Student: The target is a phage protein from Hyphomicrobiales, and the binder is a nanobody, numbered sequentially along its chain.

Target: MKSAGEIIYTYSKCDPAPGKRRWRDDDTGFDVFDSLDEAKADLLELRETIVDDPDDTWSPMQIEKIVLRPMTRANILTLLNHGMEAVVLEHEVLEVVQ

Starting design: QVQLVESGGGLVQAGGSLRLSCAASGFTIGDKVTHWYRQAPGKEREWVAAISPGGGATHYADSVKGRFTISRDNAKNTVYLQMNSLKPEDTAVYYCNVFGSPDGEPPGEYWGQGTQVTVSS

Predicted structure:
């Protein structure tokens, strides 16, 4: 198999808030990273911010490896029109930060 | 049609065990990240455990680690939650969920209807 698609790393809440879509409509934003280490470093920095805020509450977050479908013209259009979740080939939870 | 059906809940005394099942139809559960959640009366929903495709990496909330085991049987298209050393605090409705794009369905979160677990002291 040729390289099936791009591998990216990200994080999201284990339990997204009602009405919020994973990887899209999050109040904390949606960032992607080249590696597990980068995603984890960013998440731990976010955690420090949330723990220091008396009006916010930490909830378990999962660090994820995503394999996207190959970036053909059709899949690029799908990504742009419907978001990352529509072009996910593989999804794996690597770590949970509690 | 995509469905998740939880079963195996019931009334059990503290210290007892139960095994919950999350049976999928209309898609292959082994290709998806599956979570278990629970919601006790008057409380917000709580994440309990997760299992990933492939090697089946598993993760647990600290409150259940060492007592609960999540597993998958791909031949039966079912994810399980084995709950041992149950405590009254484990009393809740338990839900399974998958994230993904089942055949013919939009990508997103797909939920079962839940199964009640009651642990008496």
């Amino acid at each position: 198999m040729k390289s099936a698609g791009e591998i990216i790393y990200t994080y999201s809440k284990c339990d997204p808030a009602p009405g919020k879509r994973r990887w899209r409509d999050d109040d904390t934003g949606f960032d992607v990273f080249d590696s597990l280490d980068e995603a984890k470093a960013d998440l731990l920095e976010l955690r420090e911010t949330i723990v220091d805020d008396p009006d916010d509450t930490w909830s378990p977050m999962q660090i994820e490896k995503i394999v996207l479908r190959p970036m053909t013209r059709a899949n690029i259009l799908t990504l742009l029109n419907h978001g990352m979740e529509a072009v996910v080939l593989e999804h794996e939870v690597l770590e949970v930060v509690q | 049609q995509v469905q998740l059906v939880e079963s195996g809940g019931g009334l059990v005394q503290a210290g007892g065990s139960l095994r919950l099942s999350c049976a999928a139809s209309g898609f292959t559960i082994g290709d998806k990240v599956t979570h278990w959640y629970r919601q006790a009366p008057g409380k917000e929903r709580e994440w309990v455990a997760a299992i990933s495709p492939g090697g089946g990496a598993t993760h647990y909330a600290d409150s259940v680690k060492g007592r609960f085991t999540i597993s998958r049987d791909n031949a039966k298209n079912t994810v399980y939650l084995q709950m041992n050393s149950l405590k009254p605090e484990d009393t809740a409705v338990y839900y399974c969920n998958v994230f993904g794009s089942p055949d013919g369905e939009p990508p997103g979160e797909y939920w079962g209807q839940g199964t009640q677990v009651t642990v008496s002291s």

How does the nanobody sit?

Tutor: Its V33, S52 and H59 lie along the target's H91–V96 strand, and H35 hydrogen-bonds to target Q62. Framework residues Y37, R45 and W47 meet the target's C14–D15 loop, while Y60 and D62 hold target Q98. In CDR3, F99 rests against target R22 and W23, P107 touches E85 and A86, and E109 pairs with R22. All structures and outcomes here are computed, with no experimental confirmation.

Student: Call the best design so far the template. Are the binder mutations H35→L + P53→D expected to weaken binding?

Tutor: Yes, much weaker binding is predicted, with no reliable placement. Leucine cannot keep H35's hydrogen bond to target Q62, and aspartate adds charge where P53 grazes target H91. Either could be responsible.

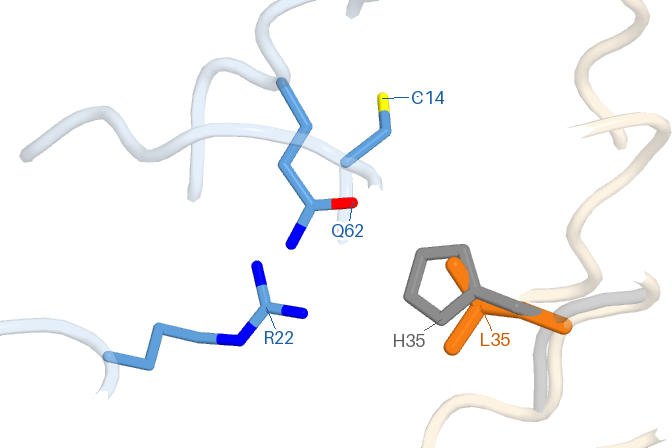
H35→L overlaid on the template pose near target C14, R22 and Q62, with the old side chain gray, the new orange and target residues blue. The close-ups each come from a single predicted structure, whose polar contacts are dashed; the text follows the consensus of the predictions, so the two can differ.

Student: How does H59→I compare with the template?

Tutor: It falls far short in predicted affinity, and its pose is uncertain. H59, in CDR2, lies against target V93, E95 and V96 and hydrogen-bonds to V93's backbone. Branched, nonpolar isoleucine may suit that strand edge poorly.

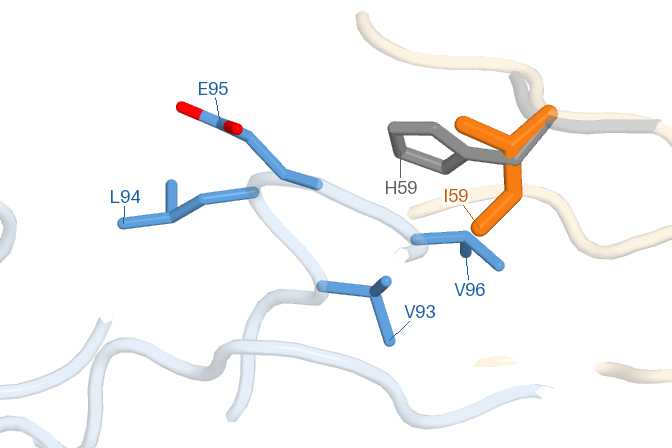
H59→I overlaid on the template pose along target V93–V96.

Student: Is S52→D predicted to be affinity-enhancing, affinity-reducing or neutral?

Tutor: Strongly affinity-reducing in the prediction, without a dependable pose. S52 bonds to target V93's backbone and sits against E92, which would probably repel an aspartate.

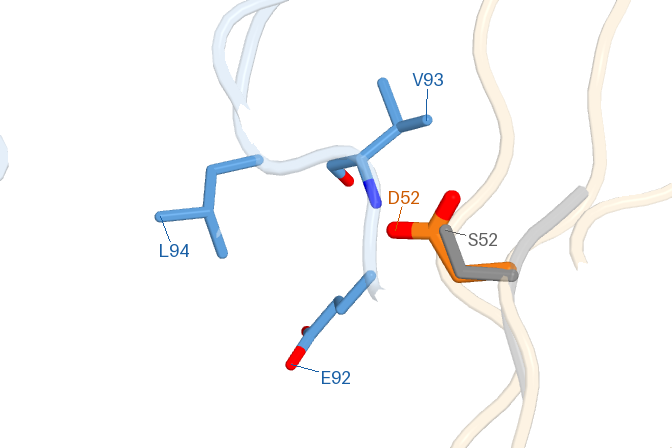
S52→D overlaid on the template pose beside target E92, V93 and L94.

Student: True or false: H35→D + E109→Y is predicted to bind less tightly than the template.

Tutor: True, far less tightly by prediction, with no settled placement. The mutations replace both the histidine bonded to target Q62 and the glutamate paired with target R22, so their effects cannot be separated.

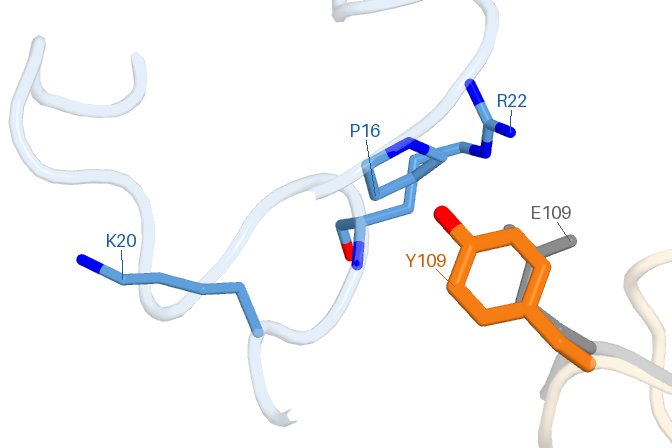
E109→Y overlaid on the template pose near target P16, K20 and R22.

Student: Is F99→D + S101→K beneficial, detrimental or neutral?

Tutor: Beneficial, as modelled, and it becomes the template. D99 gives up phenylalanine's contact with target W23 but forms a salt bridge to R22, hydrogen-bonds to Q62 and touches H91, despite lying near negative E64. K101 rests against target E85 and bonds to it through its own backbone, where serine had no consistent partner. Binder P107 and E109 lose their contacts. Both new residues plausibly help, but this trial cannot divide the credit.

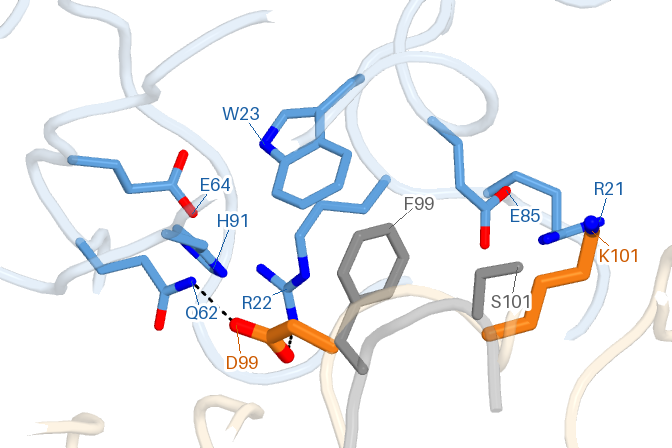
F99→D + S101→K among target R22, W23, Q62, E64, E85 and H91.

Student: Is weaker binding predicted for V33→Q + D99→N?

Tutor: Yes, it is predicted to be much weaker. Q33, in CDR1, gains a hydrogen bond to target V93's backbone but loses valine's contact with H91. Neutral N99 loses the links to target R22 and Q62, and binder S52 and K101 lose hydrogen bonds too. The missing charge and the longer residue 33 may both contribute.

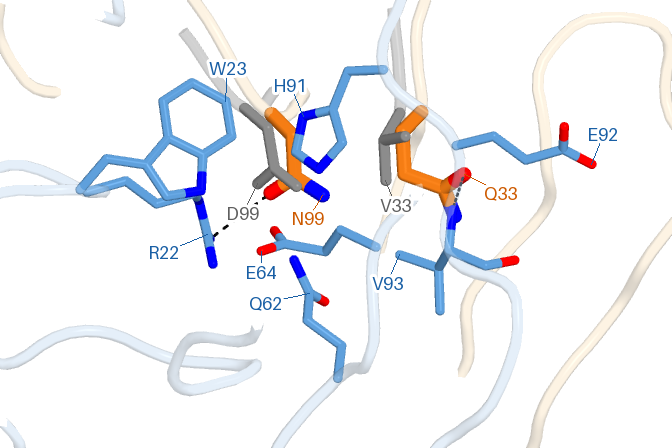
V33→Q + D99→N near target R22, Q62, H91 and V93.

Student: Where does V33→H + P107→Y stand against the template?

Tutor: Far below it in computed affinity, with no trustworthy pose. P107 has no regular partner in this template, whereas V33 nestles against target H91 and V93. That makes histidine the likelier cause, though it is not isolated.

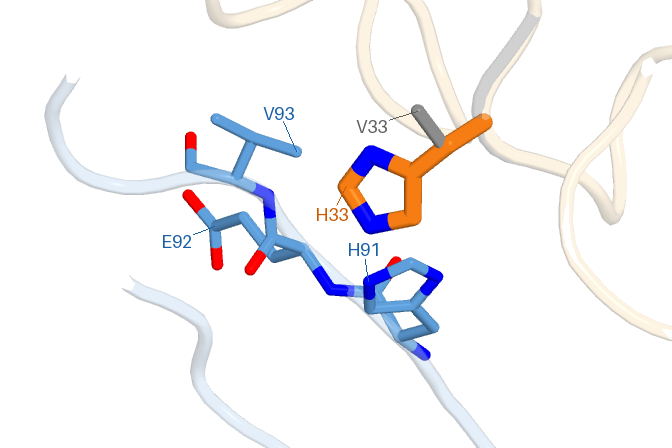
V33→H overlaid on the template pose beside target H91, E92 and V93.

Student: How would you classify G100→P?

Tutor: As affinity-enhancing in the model, so it joins the template. Glycine only skims target W23 and E85, while proline's ring fits against both and V88. Binder D99 keeps its R22 salt bridge, leaves Q62 and E64, approaches E85, and bonds to H91 through its own backbone. Proline probably fills space and stiffens CDR3.

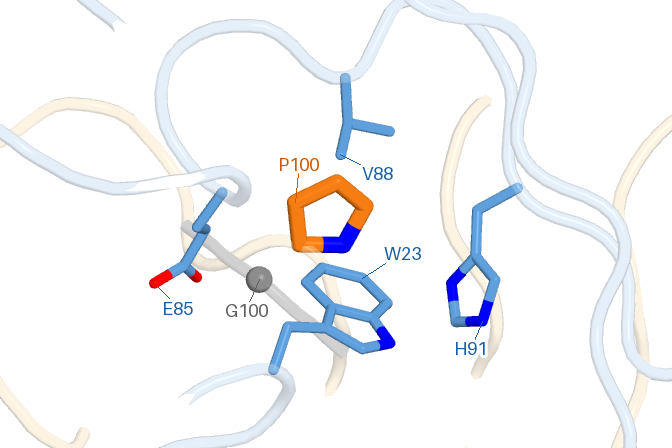
G100→P beside target W23, E85, V88 and H91.

Student: True or false: H35→N + D99→K is expected to loosen binding.

Tutor: True, and the predicted loss is large, leaving the pose unresolved. Lysine would put a positive charge against target R22 in place of a salt bridge, and shorter asparagine may not reach target Q62.

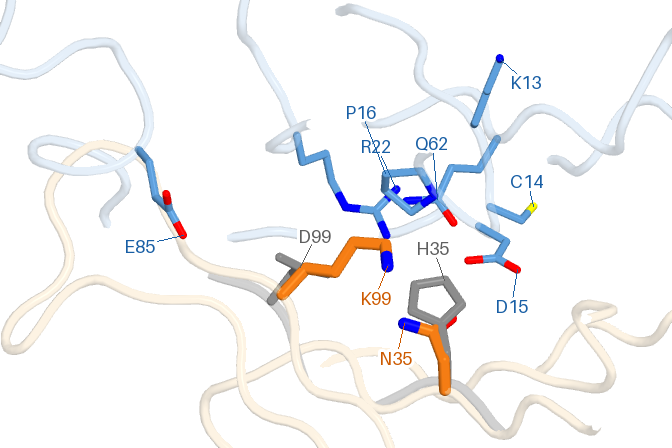
H35→N + D99→K overlaid on the template pose near target R22, Q62 and E85.

Student: Which label fits K101→S?

Tutor: Detrimental, by prediction. Serine hardly reaches target E85 and loses the backbone hydrogen bond. Binder P100 slips off V88, and D99 swings back toward Q62 and E64. This reversal shows that lysine contributes, perhaps by holding the loop against E85.

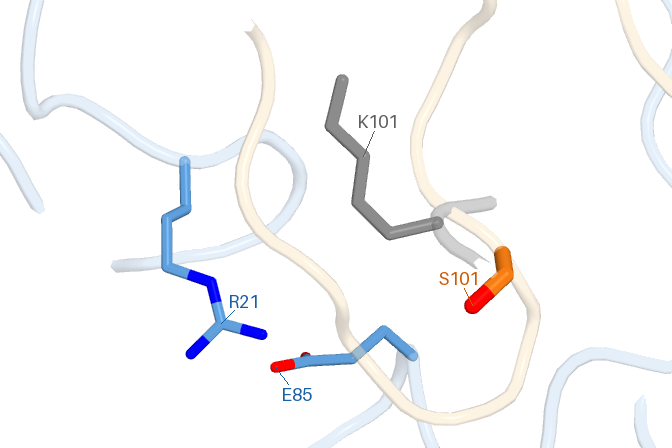
K101→S near target R21 and E85.

Student: Is H35→Q predicted to bind less well than the template?

Tutor: Yes, far weaker binding is expected, with no convincing placement. Glutamine can form hydrogen bonds, so polarity alone seems insufficient. Histidine's ring geometry may be what suits target Q62.

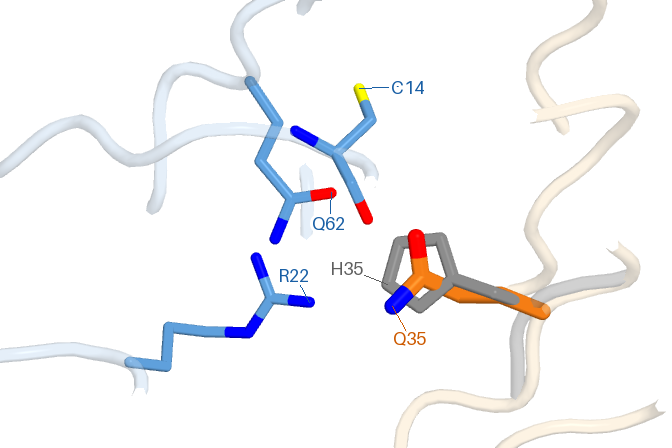
H35→Q overlaid on the template pose near target C14, R22 and Q62.

Student: How does K101→P + P107→S compare?

Tutor: It falls short in predicted affinity. P101 loses the hold on target E85, S107 loses a faint touch on R21, and binder D99 loses its bond to H91. Binder R45 gains contacts at target D15 and P16, apparently without compensating.

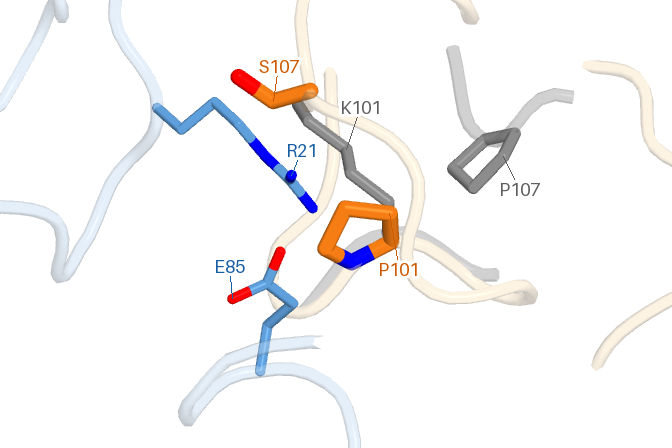
K101→P + P107→S near target R21 and E85.

Student: How would you class P53→A + D99→Q?

Tutor: As sharply affinity-reducing, computationally. Q99 still lies against target R22 but loses the salt bridge and the bond to H91, and A53 drops proline's slight contact with H91. The lost charge is a plausible cause, though both mutations may matter.

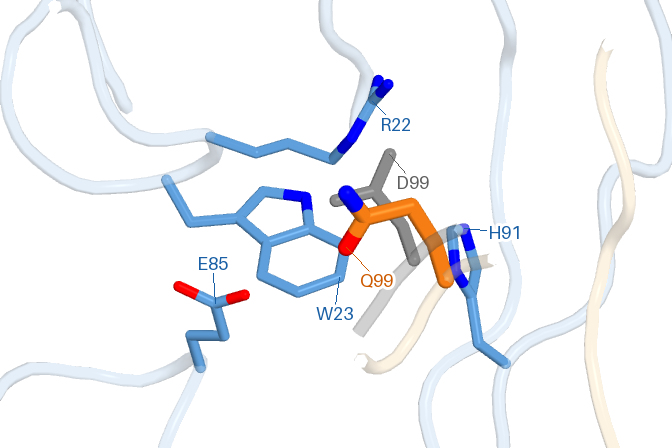
D99→Q among target R22, W23, E85 and H91.

Student: True or false: P53→V is predicted to bind less tightly.

Tutor: True, according to the model. Valine brushes target H91 as proline does, and binder R45 even gains contacts at D15 and P16, so contacts do not explain the loss. Proline may help shape CDR2.

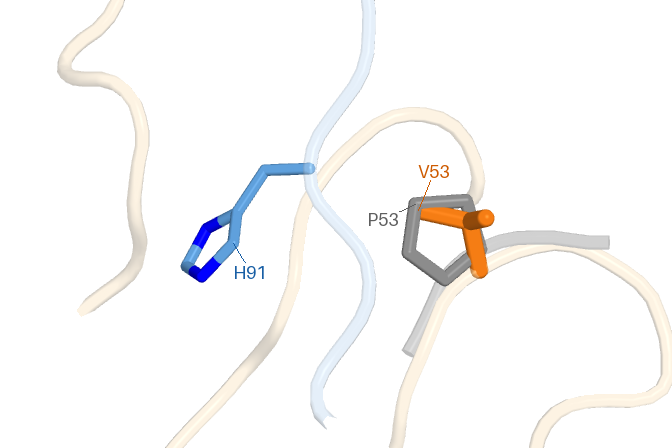
P53→V beside target H91.

Student: What label would you give V33→K?

Tutor: Highly detrimental in the prediction, with no credible pose. A long, charged side chain probably fits badly where compact valine meets target H91 and V93.

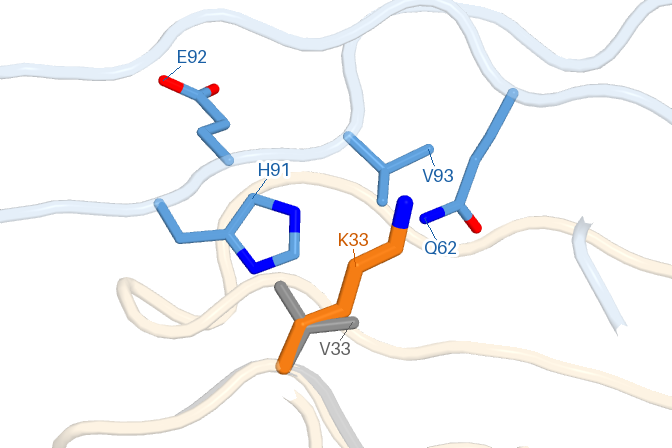
V33→K overlaid on the template pose near target Q62, H91 and V93.

Student: Is V33→Y expected to weaken binding?

Tutor: Yes, a large loss is expected, and placement is again uncertain. Tyrosine is uncharged, which suggests that bulk alone can disturb the fit against target H91 and V93.

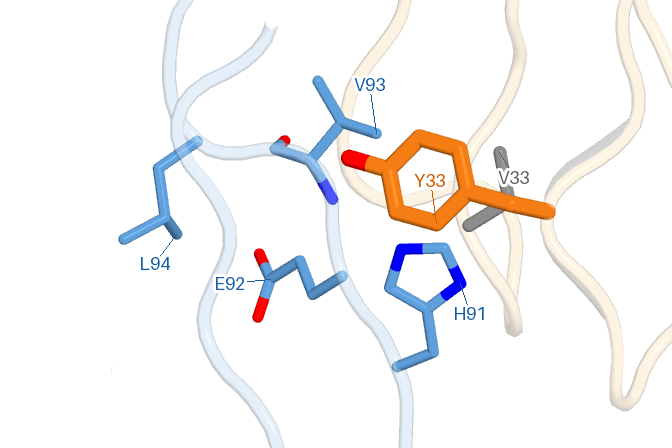
V33→Y overlaid on the template pose along target H91–L94.

Student: How does D99→Y + P107→I measure up?

Tutor: It trails the template in modelled affinity. Y99 lies against target R22 without the salt bridge or the bond to H91. I107 makes fuller contact with target R21, but that seems not to offset those losses.

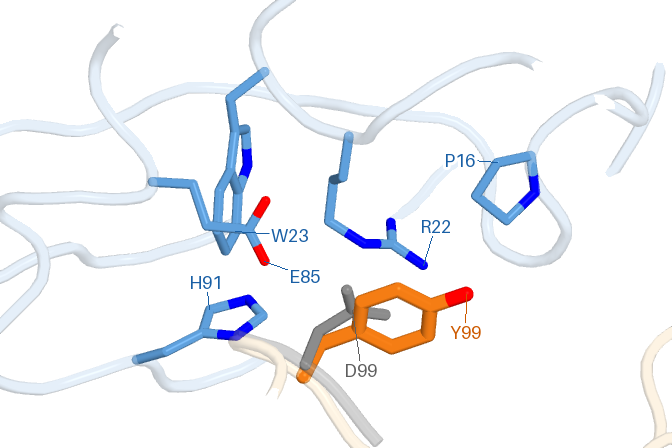
D99→Y near target R22, W23, E85 and H91.

Student: Does V33→F enhance computed affinity, reduce it or leave it alone?

Tutor: It greatly reduces predicted affinity and yields no firm pose. Phenylalanine is hydrophobic like valine, so the likely problem beside target H91 and V93 is size or shape.

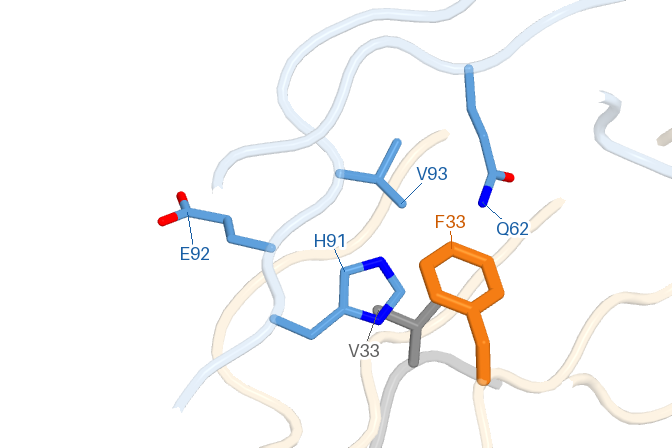
V33→F near target Q62, H91, E92 and V93.

Student: True or false: V33→R + K101→L is expected to bind less tightly than the template.

Tutor: True, predicted binding is far weaker, with no reliable arrangement. Arginine may crowd target H91 and V93, while leucine replaces the lysine that holds target E85. Their shares are unknown.

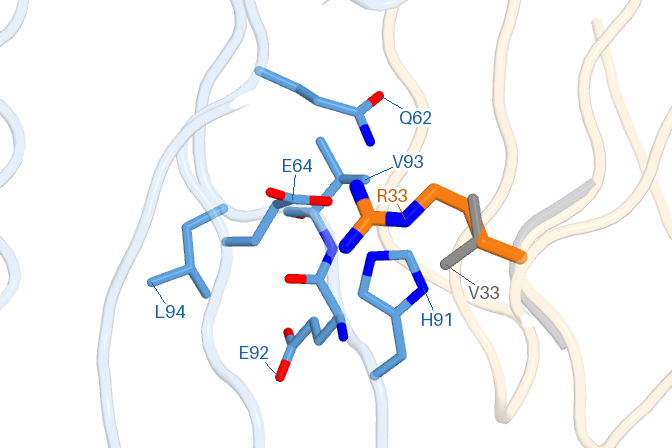
V33→R overlaid on the template pose near target Q62, E64, H91 and V93.

Student: Which design comes out best overall?

Tutor: The one carrying F99→D + G100→P + S101→K. It is predicted to bind far better than the starting design, with a confidently modelled interface.

Final design: QVQLVESGGGLVQAGGSLRLSCAASGFTIGDKVTHWYRQAPGKEREWVAAISPGGGATHYADSVKGRFTISRDNAKNTVYLQMNSLKPEDTAVYYCNVDPKPDGEPPGEYWGQGTQVTVSS

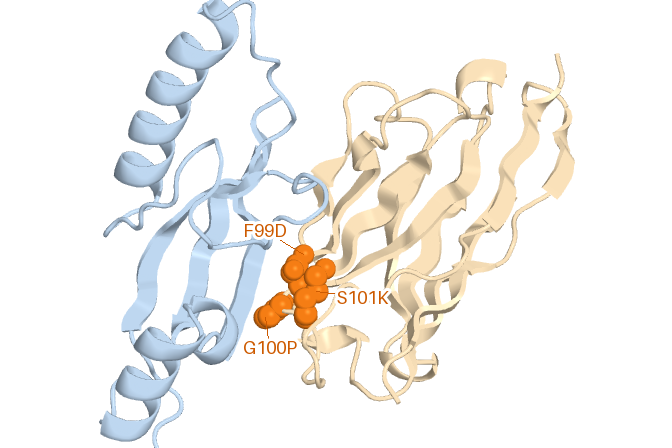
The final complex, with the target pale blue, the binder pale orange and the side chains that differ from the start as orange spheres.

Student: So what does this target want from a binder?

Tutor: The predictions favor a CDR3 with a negative charge at 99 facing target R22, proline at 100 against W23, E85 and V88, and lysine at 101 beside E85. The evidence for D99 is less direct, since that position only changes alongside others.

Along the target's H91–V96 strand, they favor compact V33, small neutral S52, P53 and the ring of H59, with H35 reaching target Q62. Binder Y37, R45, W47, Y60 and D62 also carry the interface, though no trial varies them.

They disfavor larger side chains at 33, negative charge at 52 beside target E92, and replacing either histidine, and every variant that gives up D99 or K101 is predicted to bind more weakly.